Q: The target is UPF0311 protein CL433_02755, from Actinomycetota.

Target sequence: MELIPLCTLDATIGGMHLIGAGPAGARTIAEVSGGSVTGERLNGTVKGNAAADWMRTSKDGIASLDVRVVVETDDGALIYITYEGRADWSEGPGTKPIYMAPKFETSDERYTWLNAVQAVGKGQLGAGAVSYEIAEVR

Starting nanobody: EVQLVESGGGLVQPGRSLTLSCAASGFKYKLSIMGWYRQAPGKQRELVAAIVGIFTEYADSVKGRFTISRDNAKNSIYLQMNSLRPEDTALYYCARELWEDDTGTWVWGQGTQVTVSS

Predicted starting complex, target first:
């Protein structure tokens, strides 16, 4: 199994909605206010205002990320990116890395090779932003 | 038993700053939501700011002026209030979500008065 570098995903966090304890754990919704994808084969920016993380956190502090975002490439293609992820935030949010598994959907023929890609990534949550290094699994 | 003790309120002129503090006892949680709420005379209680870890939420009316922070070692949260306006005058409450019983119940402090007046 090989990991082939694919891109860096950088996202800025906008509105936060701290729902709190509920039947699925503690629910937090983090809106994505912008961001970019940078790589040798893939470059673009976050499009629109629909992106968010619909995160839940267990009582023992394991965060489960659930993110959907649209990216417009520099050459005008639309790519839907979705990922689930995990972070051990038992010592608090952002205290350890996020591990995530992006998938891609697009009908633009320049990028349809992404439709068959399963990716993995590692990221770090910082002040108002998150950055992931993403690789495709081969 | 969880208890919350607020301090730092007072009378200040418009444009000045205050820092509110809330000390919590009887719990261990980095993972609980803690926050500041306020109630002006004749109005309903409203969210000012909430925090869990590094995640923060602010009311639109205070964004850019107020900053919530948390010190886990002291089991405390703070509200830095800059560029205060007369409409910020209110009784400010510290509040915490009780996660232990899965009910989403909140514990409230007694409140600290902030008065912004010329």

A: All structures and binding outcomes discussed here are computed predictions, not measurements.

Q: Numbering each chain sequentially, what do the binder swaps I54->Y, W99->Y and D102->Y do together?

A: They are predicted to impair binding severely. In the starting design, I54 rests on target L125, W99 on target A21, A26, S58 and K59, and D102 forms a salt bridge with that lysine. Tyrosine cannot keep the charge pairing, but the variant has no reliable pose and no swap can be singled out. The starting design remains the template.

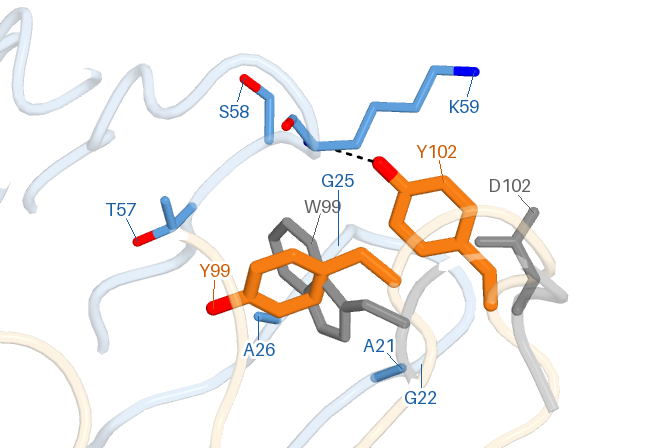
W99->Y and D102->Y near target A21, A26, S58 and K59, with old side chains gray, new ones orange and target residues blue. The close-ups each come from a single predicted structure, whose polar contacts are dashed; the text counts only contacts that most of the models share.

Q: What about V52->D with F55->V?

A: The modelled interaction gets much weaker. Binder V52 lies against target L18, and F55 sits among target M16, M55, W89, P93 and L125. The new pose is uncertain, but adding a charge and removing a ring probably both suit this hydrophobic surface poorly.

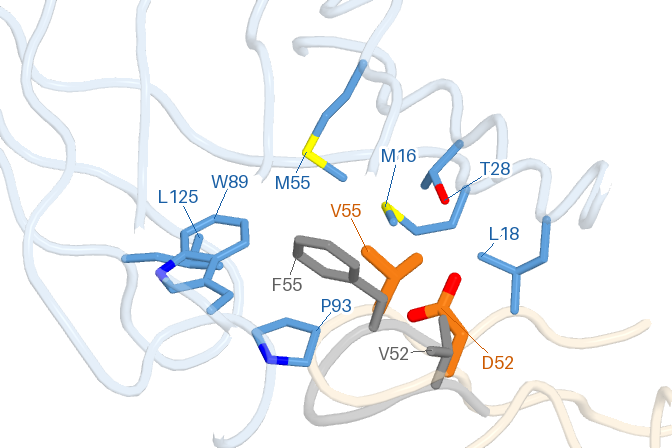
F55->V and V52->D laid onto the template's pose, near target M16, L18, M55, W89, P93 and L125.

Q: And K30->H, E57->F and E97->Y?

A: Predicted binding falls sharply, with no dependable pose. In the template, K30 pairs with target E91, while E57 and E97 hydrogen-bond to the backbone of target L18 and A21, respectively. Replacing these flexible, charged side chains with rings may disrupt those links, though their separate costs are unknown.

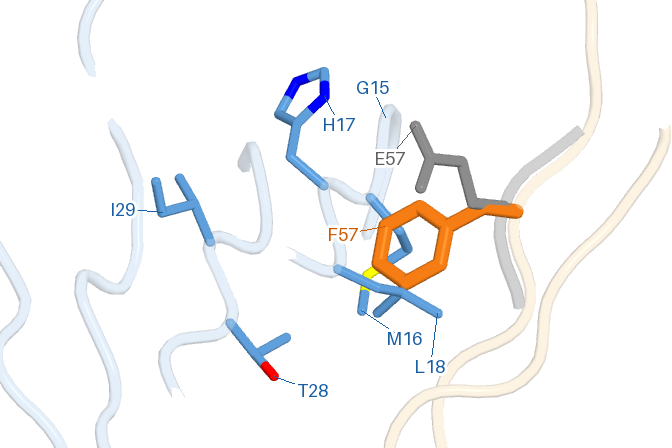
E57->F laid onto the template's pose, near target M16, H17 and L18.

Q: What does V52->F do alone?

A: It is predicted to improve binding, and this variant becomes the template. Phenylalanine keeps valine's contact with target L18 and also reaches target T57. The larger ring plausibly fills space over these strand residues while keeping the contact nonpolar.

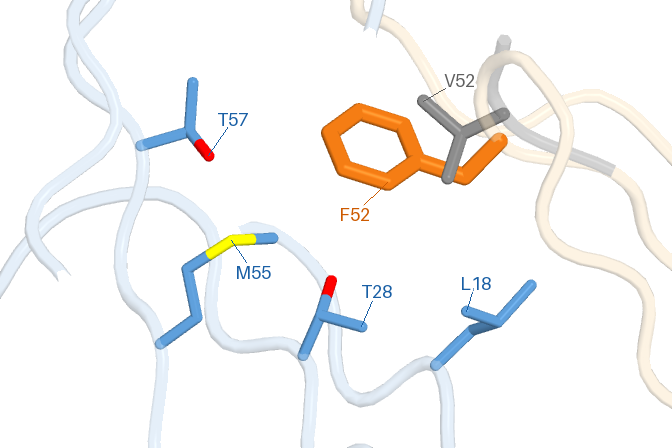
V52->F beside target L18, T28, M55 and T57.

Q: How do W99->S and E100->D fare?

A: The modelled interaction gets weaker, so neither is kept. Binder W99 covers target A21, A26, S58 and K59, with a backbone hydrogen bond to K59, which binder E100 only grazes. Losing the broad indole ring seems the likelier cause, but the swaps come together and the variant cannot be placed reliably.

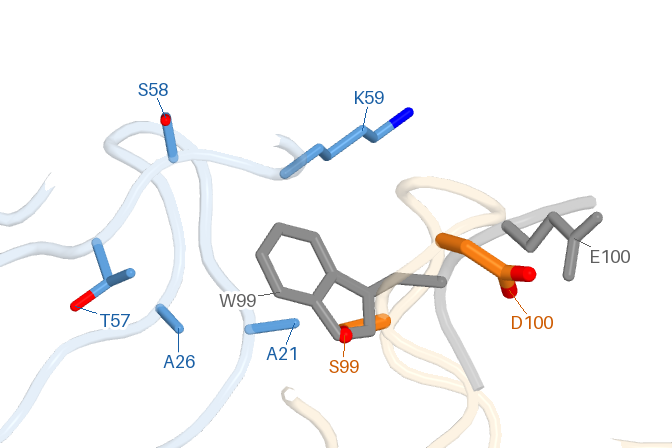
W99->S and E100->D near target A21, A26, S58 and K59.

Q: What happens with E57->R?

A: This swap is predicted to impair binding greatly. The binder's glutamate lies along target H17 and L18 and hydrogen-bonds to the L18 backbone. Arginine's length or positive charge may fit badly against that strand, though there is no trustworthy pose to show how.

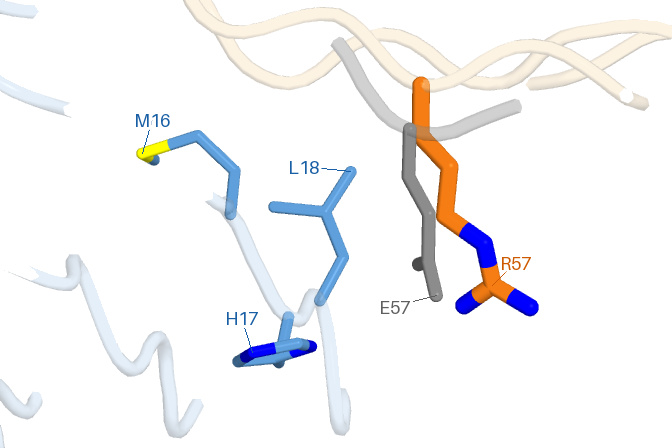
E57->R beside target M16, H17 and L18.

Q: And F55->Y?

A: Predicted binding weakens, and the template keeps F55. Its ring contacts target M16, M55, P93 and L125. Tyrosine adds only a hydroxyl, which may be costly to bury among those nonpolar side chains. Its actual placement is unresolved.

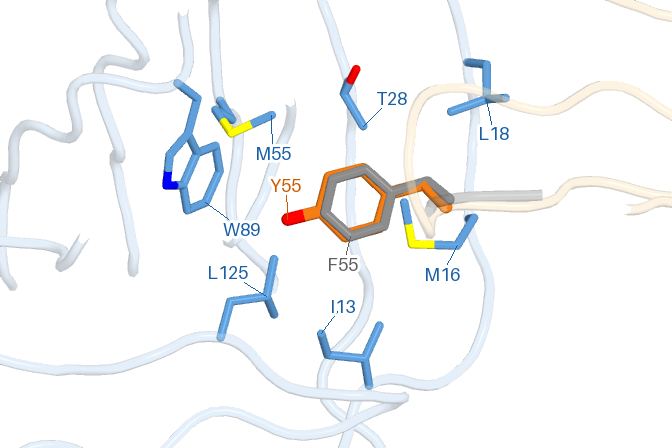
F55->Y among target M16, M55, W89 and L125.

Q: What comes of L31->I, E57->V and T103->G?

A: The modelled interaction gets stronger, and all three enter the template. Binder V57 gives up glutamate's hydrogen bond and sits against target M16 and L18, a reasonable match for a small hydrophobic residue. Binder position 31 trades packing on target G61 and P93 for light touches on them and nearby residues. Binder G103 brushes target A21 and G22, where threonine has no steady contact. No single swap can take the credit.

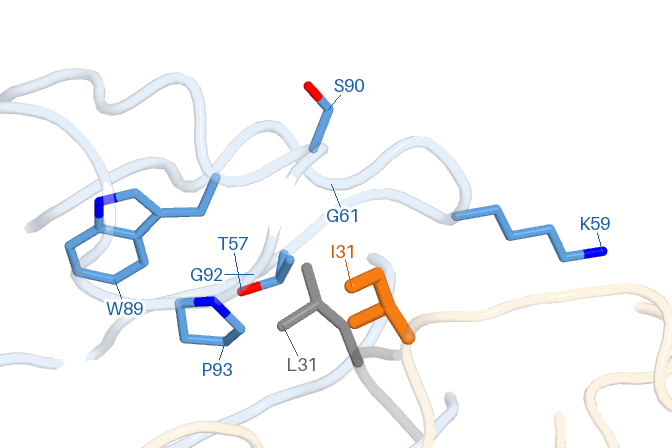
L31->I near target T57, K59, G61, W89 and P93.

Q: How about K30->R, A50->P and V57->Y?

A: Together they make the modelled interaction far weaker and leave the pose uncertain. In the template, K30 and A50 only skim target S90 and L18, respectively, while V57 rests on target M16 and L18. Tyrosine might crowd that site, or proline might distort the binder's backbone.

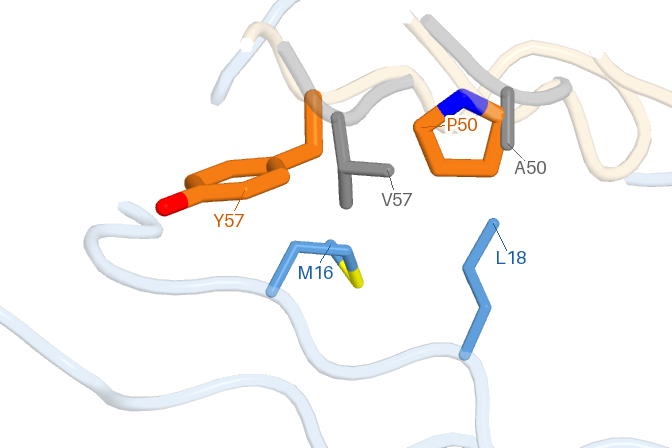
V57->Y and A50->P laid onto the template's pose, beside target M16 and L18.

Q: What does Y29->F do?

A: It brings a large loss in predicted binding. Binder Y29 leans on target K59, whereas phenylalanine finds no steady partner, suggesting that the hydroxyl helps position the ring or its loop. Elsewhere, binder K30 gains contact with target E91 and binder I31 with target G61 and S90, but binder F55 loses target W89. Y29 stays.

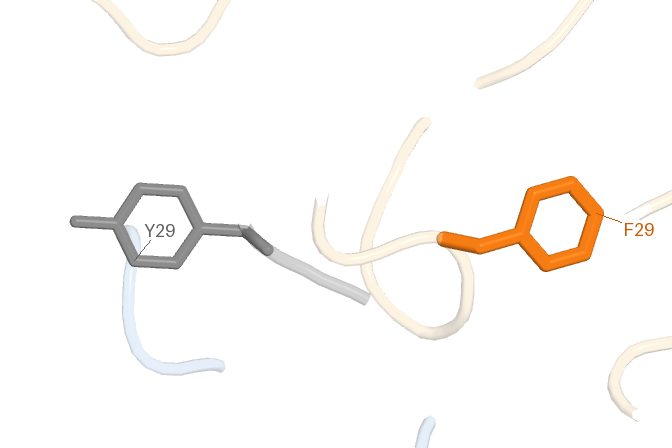
Y29->F with the old binder laid onto the new pose and no target residue close enough to draw.

Q: And G53->Y, T56->S and D101->P?

A: Binding is predicted to suffer badly, and no clear pose emerges. The original residues only brush target P93, M16 and K59, respectively, so lost contacts explain little. Replacing glycine with a bulky ring or introducing proline could instead alter the binder's loop shapes.

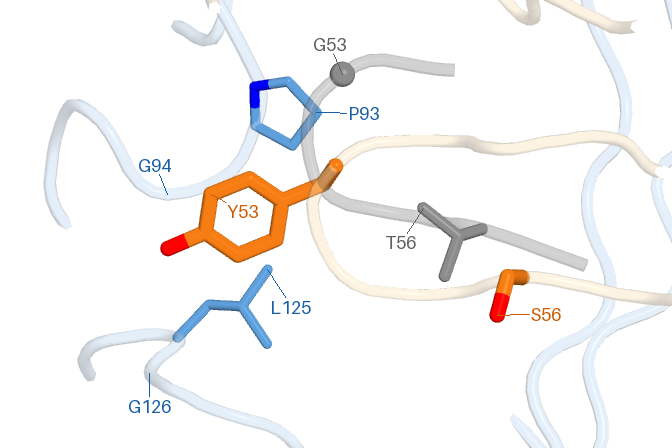
G53->Y and T56->S near target P93, G94, L125 and G126.

Q: What about F52->T, F55->L and G103->S?

A: The modelled interaction weakens greatly. Binder F52 normally covers target L18 and T57, F55 fills the patch around target M55 and W89, and G103 just grazes target A21 and G22. Removing both rings probably strips away hydrophobic packing, although the new pose is too uncertain to confirm it.

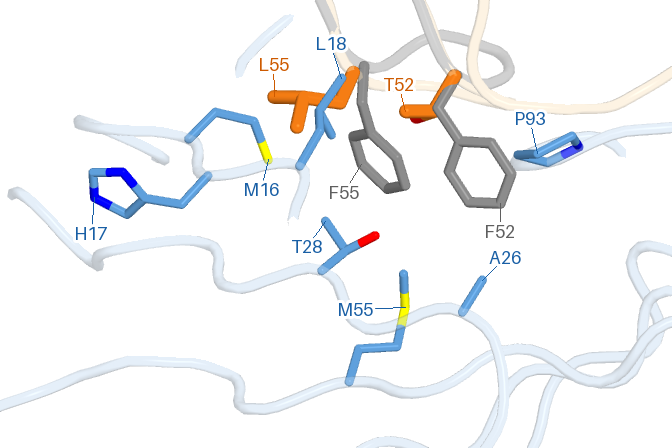
F55->L and F52->T laid onto the template's pose, near target M16, L18, M55 and P93.

Q: How does V57->W with W99->V turn out?

A: The pair is predicted to impair binding severely, with no settled pose. Tryptophan may be too large where binder V57 meets target M16 and L18. Valine, in turn, seems too small to span target A21, G25, A26, S58 and K59 as binder W99 does. Either could be responsible.

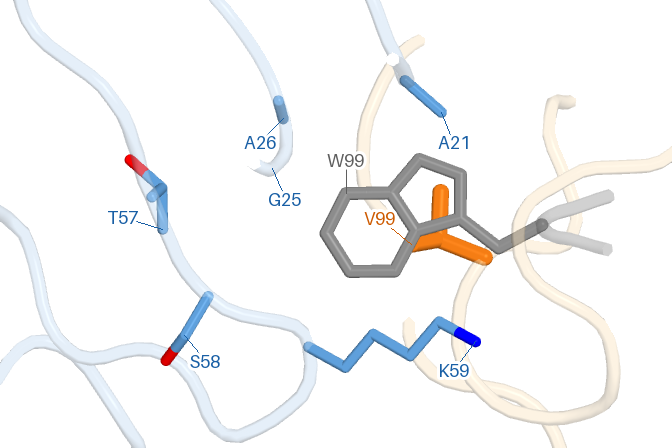
W99->V laid onto the template's pose, near target A21, G25, A26, S58 and K59.

Q: What does F55->W do?

A: The modelled interaction gets weaker. Tryptophan retains phenylalanine's contacts with target M16, M55, P93 and L125 and reaches target I13, but loses target W89. This suggests that the patch rewards a particular shape more than extra hydrophobic area.

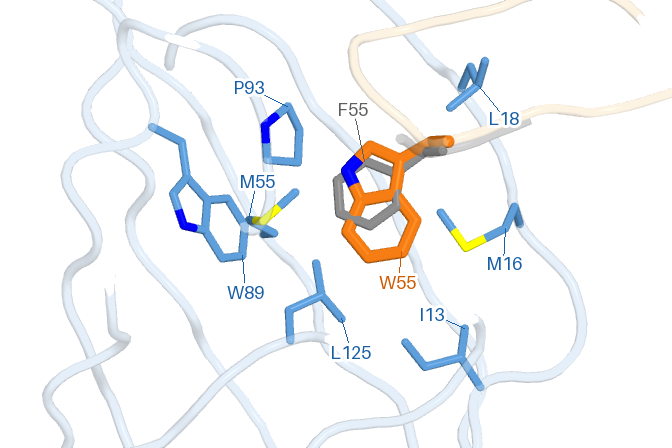
F55->W among target I13, M16, M55, W89, P93 and L125.

Q: And F55->L by itself?

A: Predicted binding drops steeply, and the variant has no convincing pose. Leucine is still hydrophobic, but it probably cannot fill the space between target M16, M55, W89, P93 and L125 as the flat phenyl ring does.

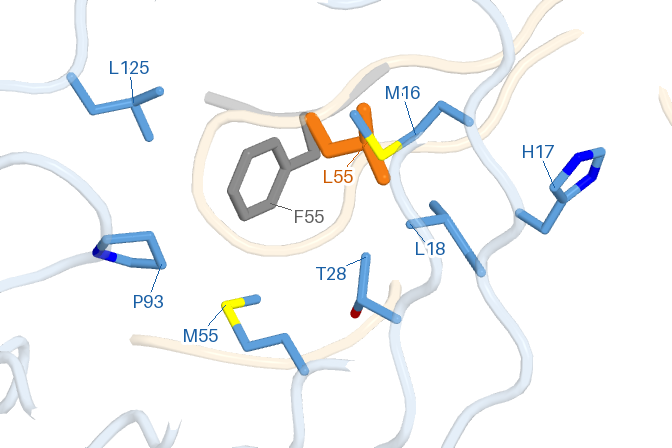
F55->L laid onto the template's pose, near target M16, M55, P93 and L125.

Q: What if I31->L accompanies F55->L?

A: The modelled interaction is weaker than the template's, so both are dropped. The pose shifts: binder L31 meets target E91 in place of isoleucine's scattered light touches, and L55 contacts target I13, L125 and G128, leaving most of phenylalanine's patch. Binder F52 moves from target L18 to M16 and M55, and binder L47 also reaches M16. Binder Y29 and I54 lose target K59 and L125, respectively. The new contacts apparently fall short of replacing the old.

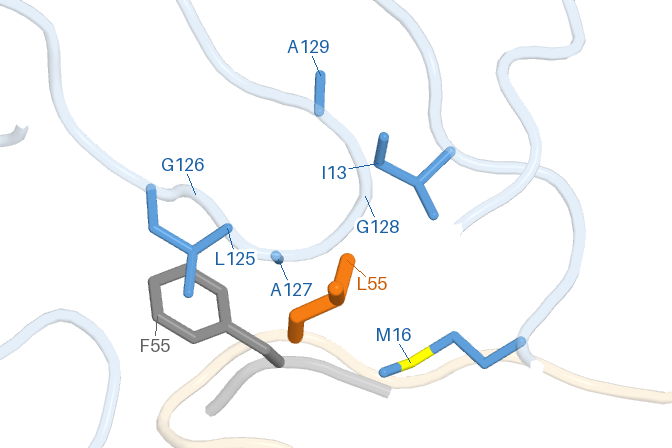
F55->L with the old binder laid onto the new pose, near target I13, M16, L125 and G128.

Q: What happens with L98->Q and D101->G?

A: They are predicted to improve binding, and both join the template. Their own contacts do not explain it: binder position 98 has no steady partner before or after, and 101 still just grazes target K59. Elsewhere, binder I31 settles against target K59 and G61, and binder F52 gains target A26. An indirect effect through the shape of the CDR3 loop is plausible.

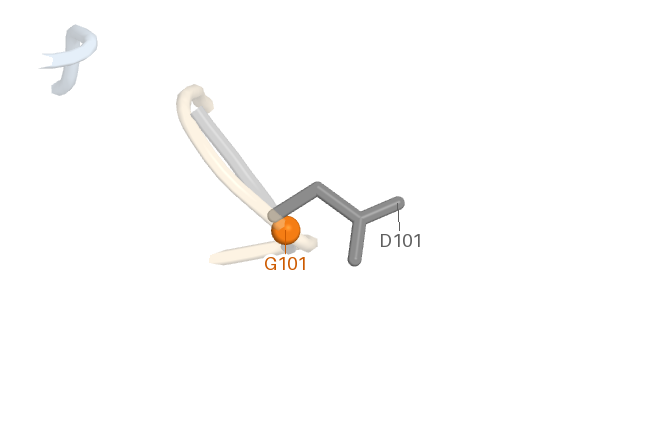
D101->G, with no target residue close enough to draw.

Q: And F52->E with W99->R?

A: The modelled interaction gets much weaker. Binder E52 keeps target L18 and hydrogen-bonds to target T28, but lacks the ring's contacts with target A26, T57 and P93. Binder R99 keeps target A26 while losing A21, G25 and K59. Binder I31 also moves from target K59 and G61 to G92, and binder I54 loses its backbone hydrogen bond with target P93. These charged side chains seem poor substitutes for broad rings.

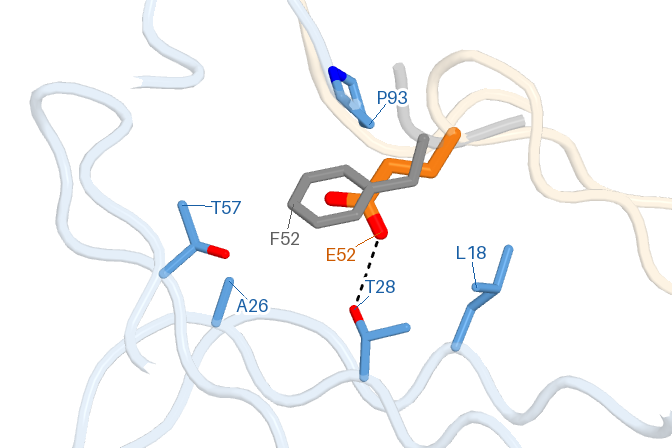
F52->E near target L18, A26, T28, T57 and P93.

Q: Which design comes out best overall?

A: The template carrying L31->I, V52->F, E57->V, L98->Q, D101->G and T103->G. It is predicted to bind far better than the starting design, with moderate confidence in the modelled interface.

Its sequence: EVQLVESGGGLVQPGRSLTLSCAASGFKYKISIMGWYRQAPGKQRELVAAIFGIFTVYADSVKGRFTISRDNAKNSIYLQMNSLRPEDTALYYCAREQWEGDGGTWVWGQGTQVTVSS

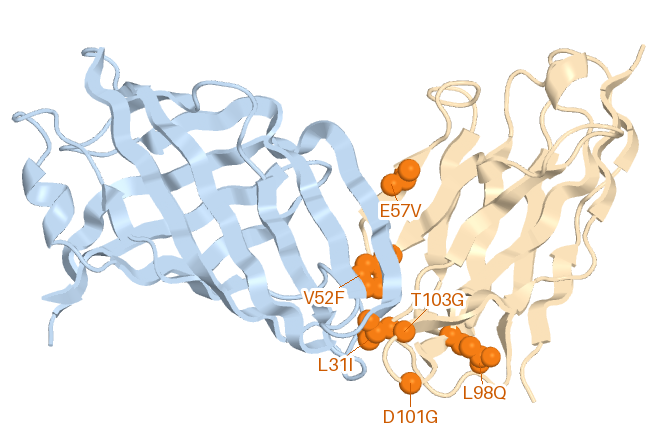
The whole final complex, with the target pale blue, the binder pale orange and side chains that differ from the start as orange spheres.

Q: So what does this target want from a binder?

A: The predictions favor a closely fitted hydrophobic center in the binder's CDR2. Position 55 prefers phenylalanine to tyrosine, tryptophan or leucine, against target M16, M55, W89, P93 and G94. Phenylalanine at 52 does better than valine and covers target L18, A26, T57 and P93. A compact valine at 57 suits target M16 and L18, though its benefit is never isolated. Binder I33 adds packing on target L18, and I54 rests on target G94 and L125 while bonding backbone to backbone with P93.

Around that center, the favored binder keeps Y29, hydroxyl included, on target K59, I31 near target G61 and P93, and the broad W99 across target A21, G25, A26 and K59. Binder K30 pairs with target E91, E97 hydrogen-bonds to the backbone of target A21, and D102 rests on target P23. Binder Q98 and G101 are favored as a pair despite little direct contact.

The predictions argue most directly against replacing binder F55, removing the Y29 hydroxyl or putting arginine at 57. With less certainty, since those swaps come in groups, they also disfavor acidic residues at 52, large rings at 57 and giving up W99.